# Antibody substitutions against a polymerase beta nucleotidyltransferase domain

A phenylalanine on a loop of the target is the landmark of this site, with side chains from both chains of the starting antibody Fv gathered against it. The target is a polymerase beta nucleotidyltransferase domain-containing protein from Halobacteroidaceae.

Target sequence: MELKADKLITPDEISIVVNRLLTAYHPNTKSIYLFGSYAWGNPNEDSDLDIMVVLKEAQQNPHKRVVKGYKALRGIMTPTDLIVYTEEEYKKLLKDEFSLCNHIVKEGKKLYEC

Starting antibody: VH: QVQLQESGPGLVKPSETLSLTCTVSGFSVSNSNWHWVRQAPGKGLEWLGVILYNGVTKYNTPFTSRLTISVDTSKNQFSLKLSSVTAADTAVYYCARSDGSYFSHWGQGTLVTVSS VL: EIVLTQSPDFQSVTPKEKVTITCRASQSVLLSLHWYQQKPDQSPKLLIKHASTLQSGIPSRFSGSGSGTDFTLTINSLEAEDAATYYCQQNLVTPWTFGQGTKLEIK

In silico complex, binder last:
Amino acid sequence: MELKADKLITPDEISIVVNRLLTAYHPNTKSIYLFGSYAWGNPNEDSDLDIMVVLKEAQQNPHKRVVKGYKALRGIMTPTDLIVYTEEEYKKLLKDEFSLCNHIVKEGKKLYEC
Amino acid sequence: QVQLQESGPGLVKPSETLSLTCTVSGFSVSNSNWHWVRQAPGKGLEWLGVILYNGVTKYNTPFTSRLTISVDTSKNQFSLKLSSVTAADTAVYYCARSDGSYFSHWGQGTLVTVSS
Amino acid sequence: EIVLTQSPDFQSVTPKEKVTITCRASQSVLLSLHWYQQKPDQSPKLLIKHASTLQSGIPSRFSGSGSGTDFTLTINSLEAEDAATYYCQQNLVTPWTFGQGTKLEIK
């Protein structure tokens, strides 16, 4: 019998995460990107799902913005690592070729765009 | 499982070039950002530089004239060359992976001593 | 360059105590602040990512808070194995930088 078999995050689980985030940030979501090993690498059983959300408007401080997303993901067992930027922050960071934003746009996978 | 392992000489003479290799297993070296970080004995962590997934490099300011980071995709490795070393370059050298964010994976570190 | 200044540099602590370590950035790093634990002769280990997100496998007694320039790592009930040096690190802009470290020792 197999014990401790590797478990990767499935496309259905990713769709659940995306839908929870869209509901939580409605109607402010500009885009959602997948990055990290599930987008550009070989994920393993220890790999988190890495998600960047870009919001049209900033209504809360950065901490409160990300907590809103994590609260929306409560109860699902998909380990998710969440980054939330406003469109203004996103555009500024894109100008830096060494930023995470730049890497995500170039190598990530866009999961949603309004 | 991603694993990183540093290799190279433990002793380097002053004025010579320190050369280290990090072997990556469980992940393609072409699909991540790769860093070198060092730690002098009894001191804190110092970021040396990065080579991005697309081959672009950035080096910390004190090292811009002496540091080269490169990738060998055929061996799934990346490397560090630090020229004109002095005793101040004695440190434990770590290779590390980021996905553009935090350092998710670290090698075990290798001590390099610069001494006559 | 963004300078990260930790406080205190050193703290001698008693098991079961609550321990607080601060990291102050010379300019805002938003939430791009991460915490590492390093035990003697070991490589650093990620504890907290993105200011407050606990890394998988890290005990829940560790927590992080803050945004912008002021960040805190908290150990709510110190265990003997928590004796280590703790580093904050920012990756918002290059060069990526670390705080100078905070060494915790057990009384």

Residues are numbered sequentially along each chain, without an antibody numbering scheme. All structures and binding outcomes here are computational estimates, and none has been measured. Each design is made from, and compared with, the best one so far, called the template.

## Light-chain Leu92Met

Problem: Light-chain Leu92, in CDR-L3, rests against target Leu93. What happens with methionine in its place?

Solution: Predicted affinity decreases, and leucine stays. The complex cannot be modelled reliably, so the new contacts are unknown. Branched leucine may fit its hydrophobic neighbour better than flexible methionine does.

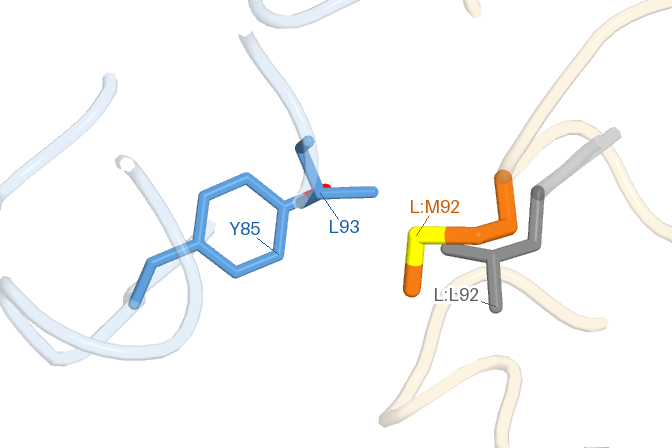
Light-chain Leu92Met, with the old side chain gray, the new one orange, and target Tyr85 and Leu93 blue. Throughout, dashed lines are the polar contacts of just the one model drawn; the discussion ignores those that don't recur across predictions.

## Heavy-chain Ser101Ile

Problem: Heavy-chain Ser101, in CDR-H3, only grazes target Leu100. How does a larger, hydrophobic isoleucine fare?

Solution: The substitution is expected to hurt binding and is dropped. No dependable placement of the antibody emerges. One possibility is that the loop lacks room for a side chain that branches so near the backbone.

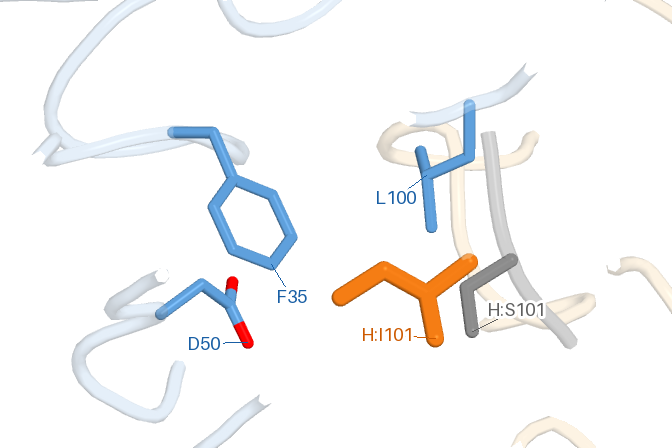
Heavy-chain Ser101Ile with target Phe35, Asp50 and Leu100.

## Heavy-chain Leu52Tyr

Problem: Heavy-chain Leu52, in CDR-H2, lies against target Phe98, the landmark phenylalanine. What does tyrosine do here?

Solution: It is predicted to diminish binding, so the template keeps leucine. The modelled arrangement is uncertain. Aromatic rings can stack, but tyrosine may crowd the side chains already around target Phe98.

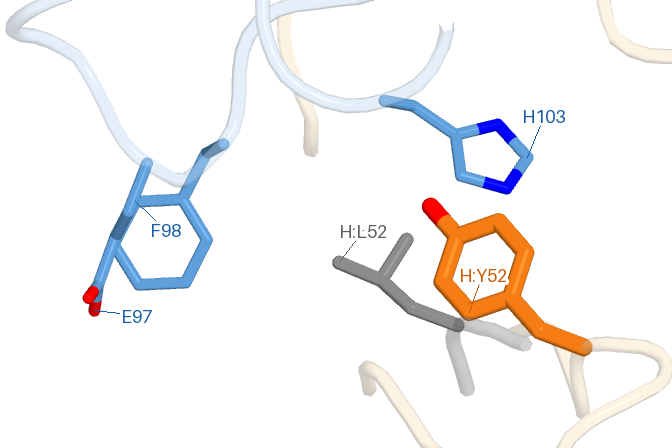
Heavy-chain Leu52Tyr with target Glu97, Phe98 and His103.

## Light-chain Leu30Val and Ser32Asn

Problem: In CDR-L1, light-chain Leu30 contacts target Tyr85 and Glu89, while light-chain Ser32 brushes the same tyrosine. What follows when they become valine and asparagine?

Solution: Predicted affinity decreases, and neither is kept. Valine may fall short of the surface that leucine covers, but the structure is too uncertain to tell, and either substitution could be responsible.

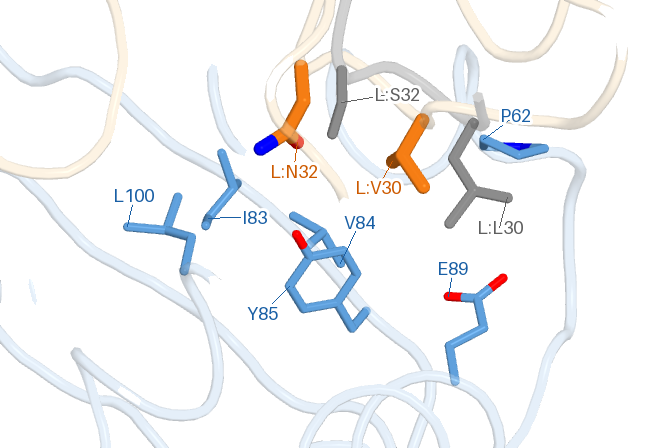
Light-chain Leu30Val and Ser32Asn among target residues including Pro62, Tyr85 and Glu89.

## Heavy-chain Val56Ala

Problem: Heavy-chain Val56, in CDR-H2, also touches target Phe98. What is the effect of trimming it to alanine?

Solution: Predicted affinity increases, and this design becomes the template. Alanine still meets target Phe98, so the contacts alone do not explain the gain. A smaller side chain may let the ring settle more comfortably among its neighbours.

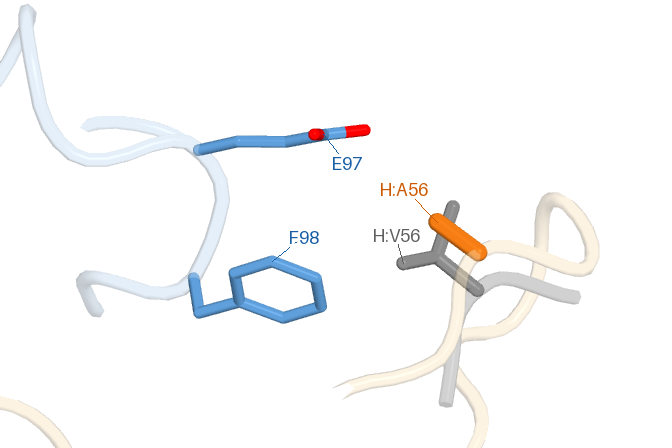
Heavy-chain Val56Ala with target Glu97 and Phe98.

## Heavy-chain Asp99Arg

Problem: Heavy-chain Asp99, in CDR-H3, leans on target Trp40, and in the starting model it lies near the like-charged target Asp50. What does reversing its charge with arginine do?

Solution: Arginine is expected to hurt binding, and aspartate remains. The new side chain only skims target Ser37, Trp40, Leu100 and His103 and forms no salt bridge. Looser packing against the tryptophan is a plausible cause.

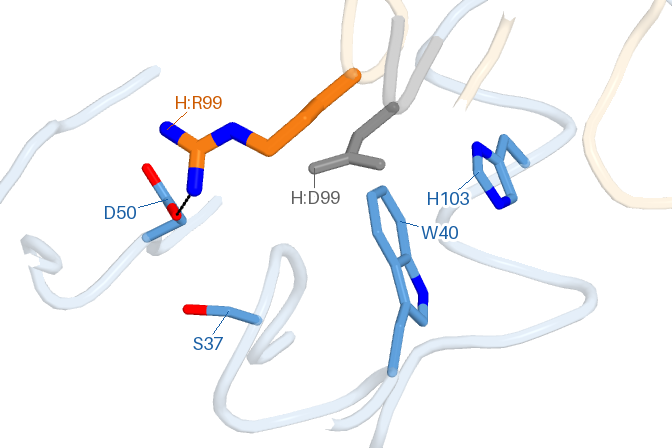
Heavy-chain Asp99Arg with target Ser37, Trp40, Asp50 and His103.

## Heavy-chain Asp99Gln

Problem: What if heavy-chain Asp99, still against target Trp40, becomes neutral glutamine?

Solution: Predicted affinity is about the same, and the template stands. Glutamine preserves the tryptophan contact. Taken with the arginine design, this suggests that fit matters more here than removing the negative charge.

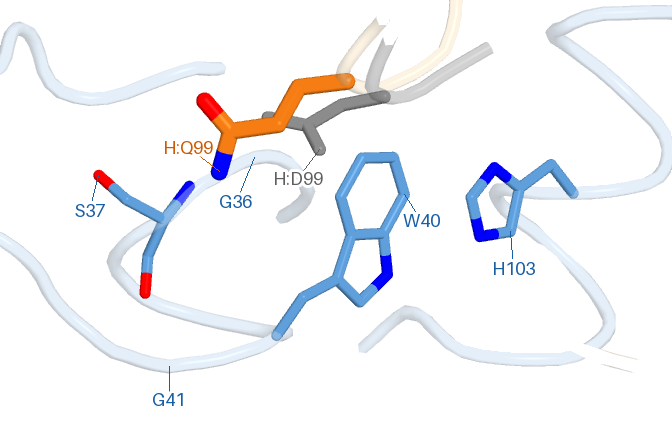
Heavy-chain Asp99Gln with target residues including Ser37, Trp40 and His103.

## Light-chain Thr53Lys

Problem: In the template, light-chain Thr53 of CDR-L2 makes only faint contact with target Tyr70 and Asp81. How does lysine compare?

Solution: Lysine is predicted to boost binding and joins the template. It forms a salt bridge with target Asp81 and a hydrogen bond to the backbone of target Thr80. Its length and positive charge probably secure partners that threonine cannot engage well.

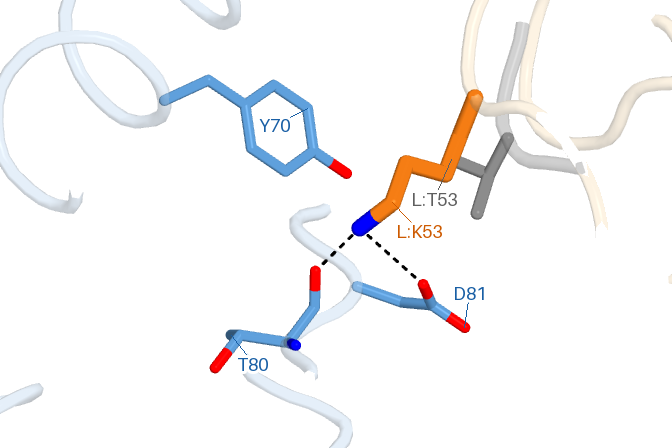
Light-chain Thr53Lys with target Tyr70, Thr80 and Asp81.

## Heavy-chain Ser32Ala

Problem: Heavy-chain Ser32, in CDR-H1, has no consistent contact with the target. Does a change to alanine matter?

Solution: Expected binding hardly moves, and serine is retained. Alanine finds no lasting partner either, so the hydroxyl seems to contribute little.

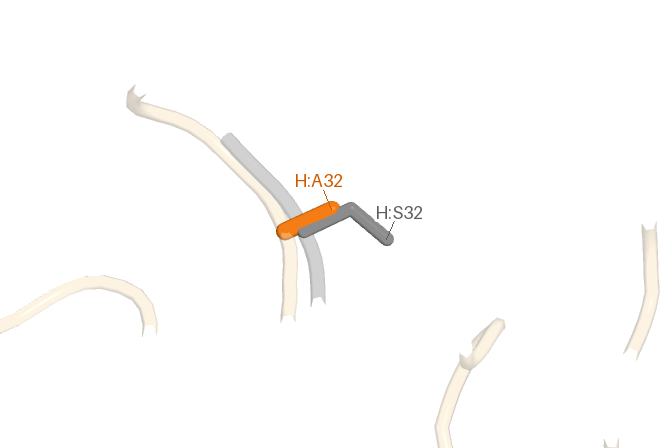
Heavy-chain Ser32Ala, with no target residue near enough to draw.

## Heavy-chain Phe27Thr and light-chain Lys53Met

Problem: Heavy-chain Phe27, in CDR-H1, sits against target Asn42, and light-chain Lys53 engages target Thr80 and Asp81. What comes of making them threonine and methionine, respectively?

Solution: Together they are predicted to diminish binding, and both are discarded. Threonine makes no persistent contact, while methionine lies on target Tyr70 without lysine's polar bonds. Elsewhere, heavy-chain Ser101 settles against target Leu100 and light-chain Leu30 against target Pro62. These gains apparently fail to offset the losses, though the cost cannot be divided between the substitutions.

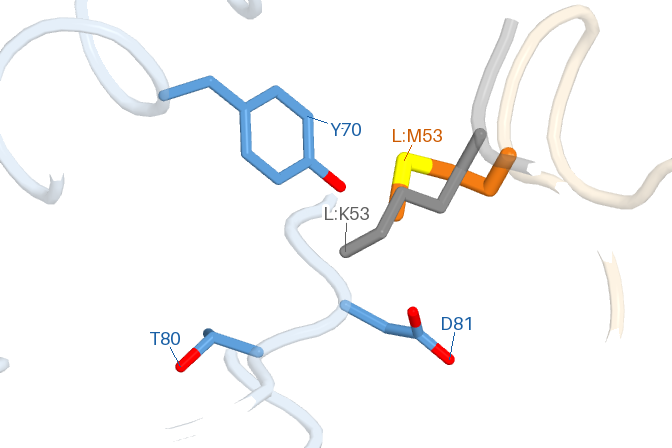
Light-chain Lys53Met with target Tyr70, Thr80 and Asp81.

## Light-chain Lys49Asn and Lys53His

Problem: Light-chain Lys49, a framework residue, forms salt bridges with target Asp48 and Asp81. Light-chain Lys53 shares the latter and bonds to the backbone of target Thr80. How do asparagine at 49 and histidine at 53 perform?

Solution: Predicted affinity decreases sharply, so both lysines stay. Asparagine scarcely reaches target Asp81. Histidine packs against and hydrogen-bonds to target Tyr70 and Asp81, and heavy-chain Tyr102 gains a hydrogen bond to that aspartate. The salt bridges are gone, however, which suggests that this acidic patch favors positive charge. Neither substitution is tested alone.

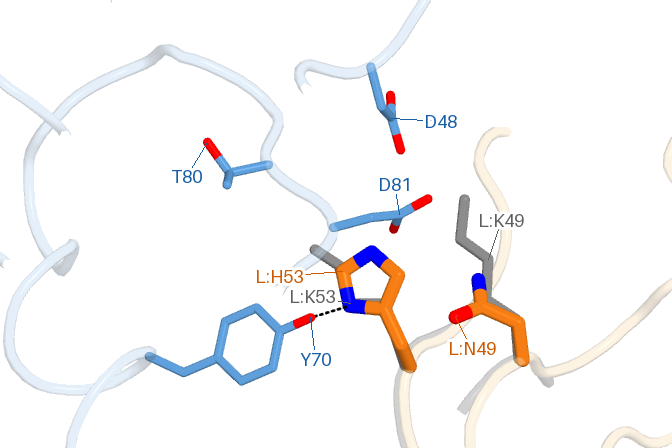
Light-chain Lys49Asn and Lys53His with target Asp48, Tyr70, Thr80 and Asp81.

## Light-chain Leu30Phe

Problem: Light-chain Leu30 nestles against target Tyr85 and Glu89. What does phenylalanine bring?

Solution: It is expected to hurt binding greatly, and leucine is kept. The model offers no trustworthy arrangement to inspect, but a rigid ring may be too bulky for this spot.

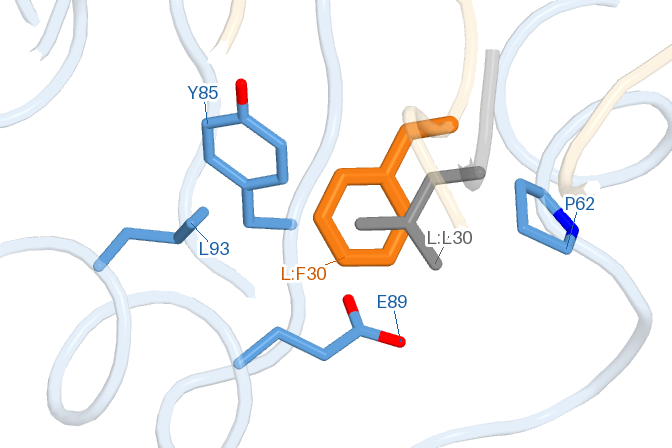
Light-chain Leu30Phe with target Pro62, Tyr85, Glu89 and Leu93.

## Heavy-chain Asn33Ser

Problem: Heavy-chain Asn33, in CDR-H1, hydrogen-bonds to target His103. What happens with the shorter serine?

Solution: Predicted affinity holds roughly level, and the template is unchanged. Serine loses the bond and makes no other stable contact. The bond may be worth little because water can satisfy the same polar groups.

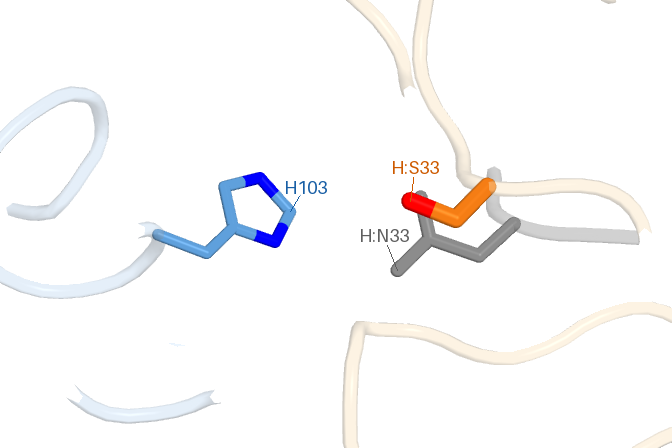
Heavy-chain Asn33Ser with target His103.

## Heavy-chain Tyr53Phe

Problem: Heavy-chain Tyr53, in CDR-H2, lies along target His103 and Glu107. How does phenylalanine, the same ring without a hydroxyl, compare?

Solution: Predicted affinity decreases, and tyrosine stays. Phenylalanine touches the same residues, so the contacts leave the loss unexplained. The hydroxyl may simply suit this polar face of the helix.

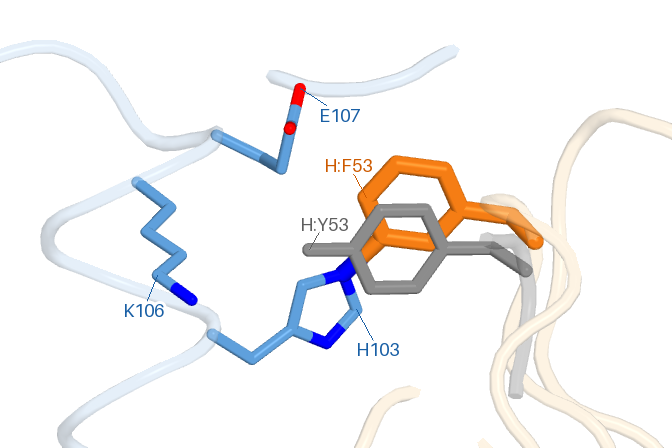
Heavy-chain Tyr53Phe with target His103, Lys106 and Glu107.

## Heavy-chain Tyr102Trp

Problem: Heavy-chain Tyr102, in CDR-H3, just reaches target Asp81 in the template. What does the larger tryptophan change?

Solution: Predicted binding is much the same, so tyrosine remains. Tryptophan makes only glancing contact with target Asp50 and Asp81, which probably offer little to a larger aromatic surface.

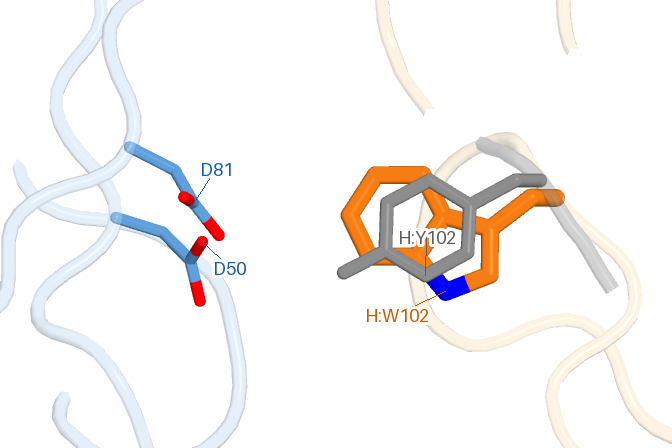
Heavy-chain Tyr102Trp with target Asp50 and Asp81.

## Heavy-chain Lys58Val and light-chain Leu31Tyr

Problem: Heavy-chain Lys58, in CDR-H2, flanks target Phe98. Light-chain Leu31, in CDR-L1, fits against target Pro62, His63 and Val66. What results when they become valine and tyrosine, respectively?

Solution: The pair is predicted to diminish binding severely and is set aside. The antibody's position is too uncertain to read contacts from. Valine may lack lysine's reach, or tyrosine may crowd the target helix, and this design cannot separate the two.

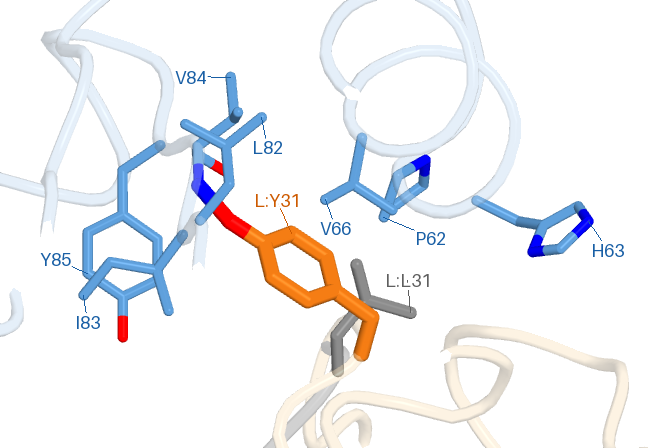
Light-chain Leu31Tyr with target residues including Pro62, His63 and Val66.

## Light-chain Lys53Gln

Problem: Light-chain Lys53 pairs with target Asp81 and bonds to the backbone of target Thr80. How does polar, uncharged glutamine fare?

Solution: Predicted affinity decreases, and lysine keeps its place. Glutamine gives up both interactions and instead rests on target Tyr70 and hydrogen-bonds to it. As a lone substitution, it supports the inference that lysine's charge and reach matter here.

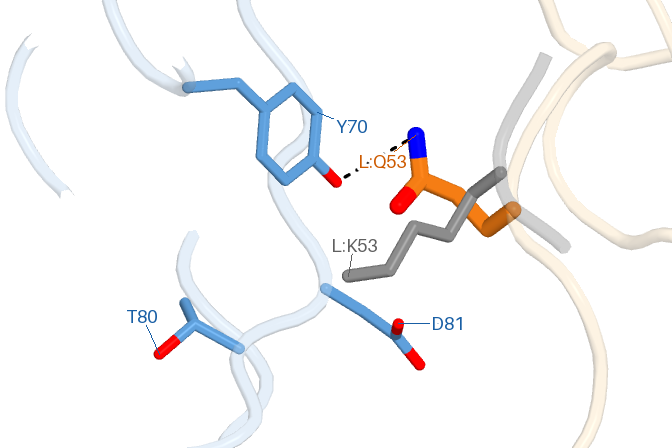
Light-chain Lys53Gln with target Tyr70, Thr80 and Asp81.

## Heavy-chain Ser101Gly and light-chain Thr94Val

Problem: Heavy-chain Ser101 grazes target Leu100, and light-chain Thr94, in CDR-L3, lightly touches target Asp96 and Phe98. What do glycine and valine, respectively, do in their places?

Solution: The pair is expected to help binding and enters the template. Valine packs against target Phe98, while glycine still only brushes target Leu100. Heavy-chain Val50 also comes against target Phe98, and heavy-chain Phe27 against target Gly41. Exchanging threonine's hydroxyl for a methyl may suit the ring, and glycine may let CDR-H3 relax, but neither can be credited alone.

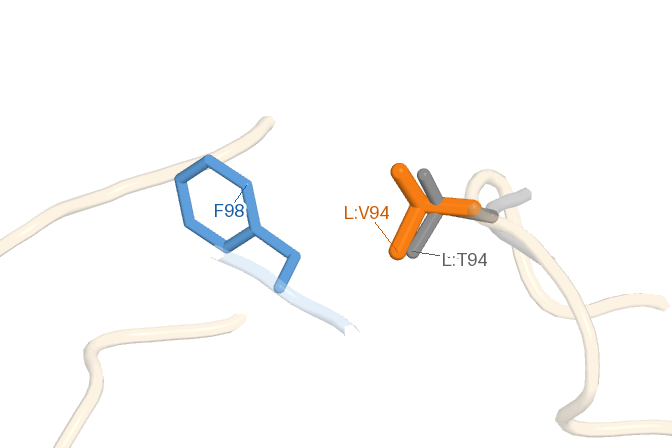
Light-chain Thr94Val with target Phe98.

## The resulting antibody

The best design overall carries heavy-chain Val56Ala and Ser101Gly with light-chain Thr53Lys and Thr94Val. Its predicted binding is far better than that of the start, and its interface is modelled with confidence.

Final sequence: VH: QVQLQESGPGLVKPSETLSLTCTVSGFSVSNSNWHWVRQAPGKGLEWLGVILYNGATKYNTPFTSRLTISVDTSKNQFSLKLSSVTAADTAVYYCARSDGGYFSHWGQGTLVTVSS VL: EIVLTQSPDFQSVTPKEKVTITCRASQSVLLSLHWYQQKPDQSPKLLIKHASKLQSGIPSRFSGSGSGTDFTLTINSLEAEDAATYYCQQNLVVPWTFGQGTKLEIK

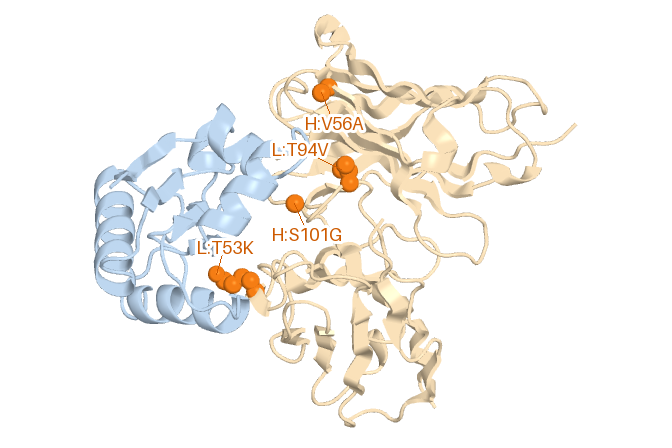
The whole final complex, with the target pale blue, the antibody pale orange and the side chains that differ from the start as orange spheres.

## What this target wants from a binder

The predictions favor a snug, largely aliphatic enclosure for target Phe98, made of heavy-chain Val50, Leu52, Ala56 and Lys58 with light-chain Val94. Alanine is preferred to valine at heavy-chain 56, and leucine to tyrosine at heavy-chain 52.

They also favor positive charge at the acidic patch of target Asp48 and Asp81, supplied by light-chain Lys49 and Lys53. Designs that trade these salt bridges for neutral contacts fare worse, even when they gain hydrogen bonds.

Leucines at light-chain 30, 31 and 92 cover the surface around target Pro62, Val66, Tyr85 and Leu93, and every design that replaces one lowers predicted affinity. Heavy-chain 53 favors tyrosine over phenylalanine beside target His103 and Glu107, whereas heavy-chain 32, 33 and 102 tolerate the conservative changes tried.

The predictions argue against adding bulk for its own sake. They favor keeping heavy-chain 101 small, avoiding arginine at heavy-chain 99 beside target Trp40, and keeping aromatic rings out of light-chain 30 and, less certainly, light-chain 31.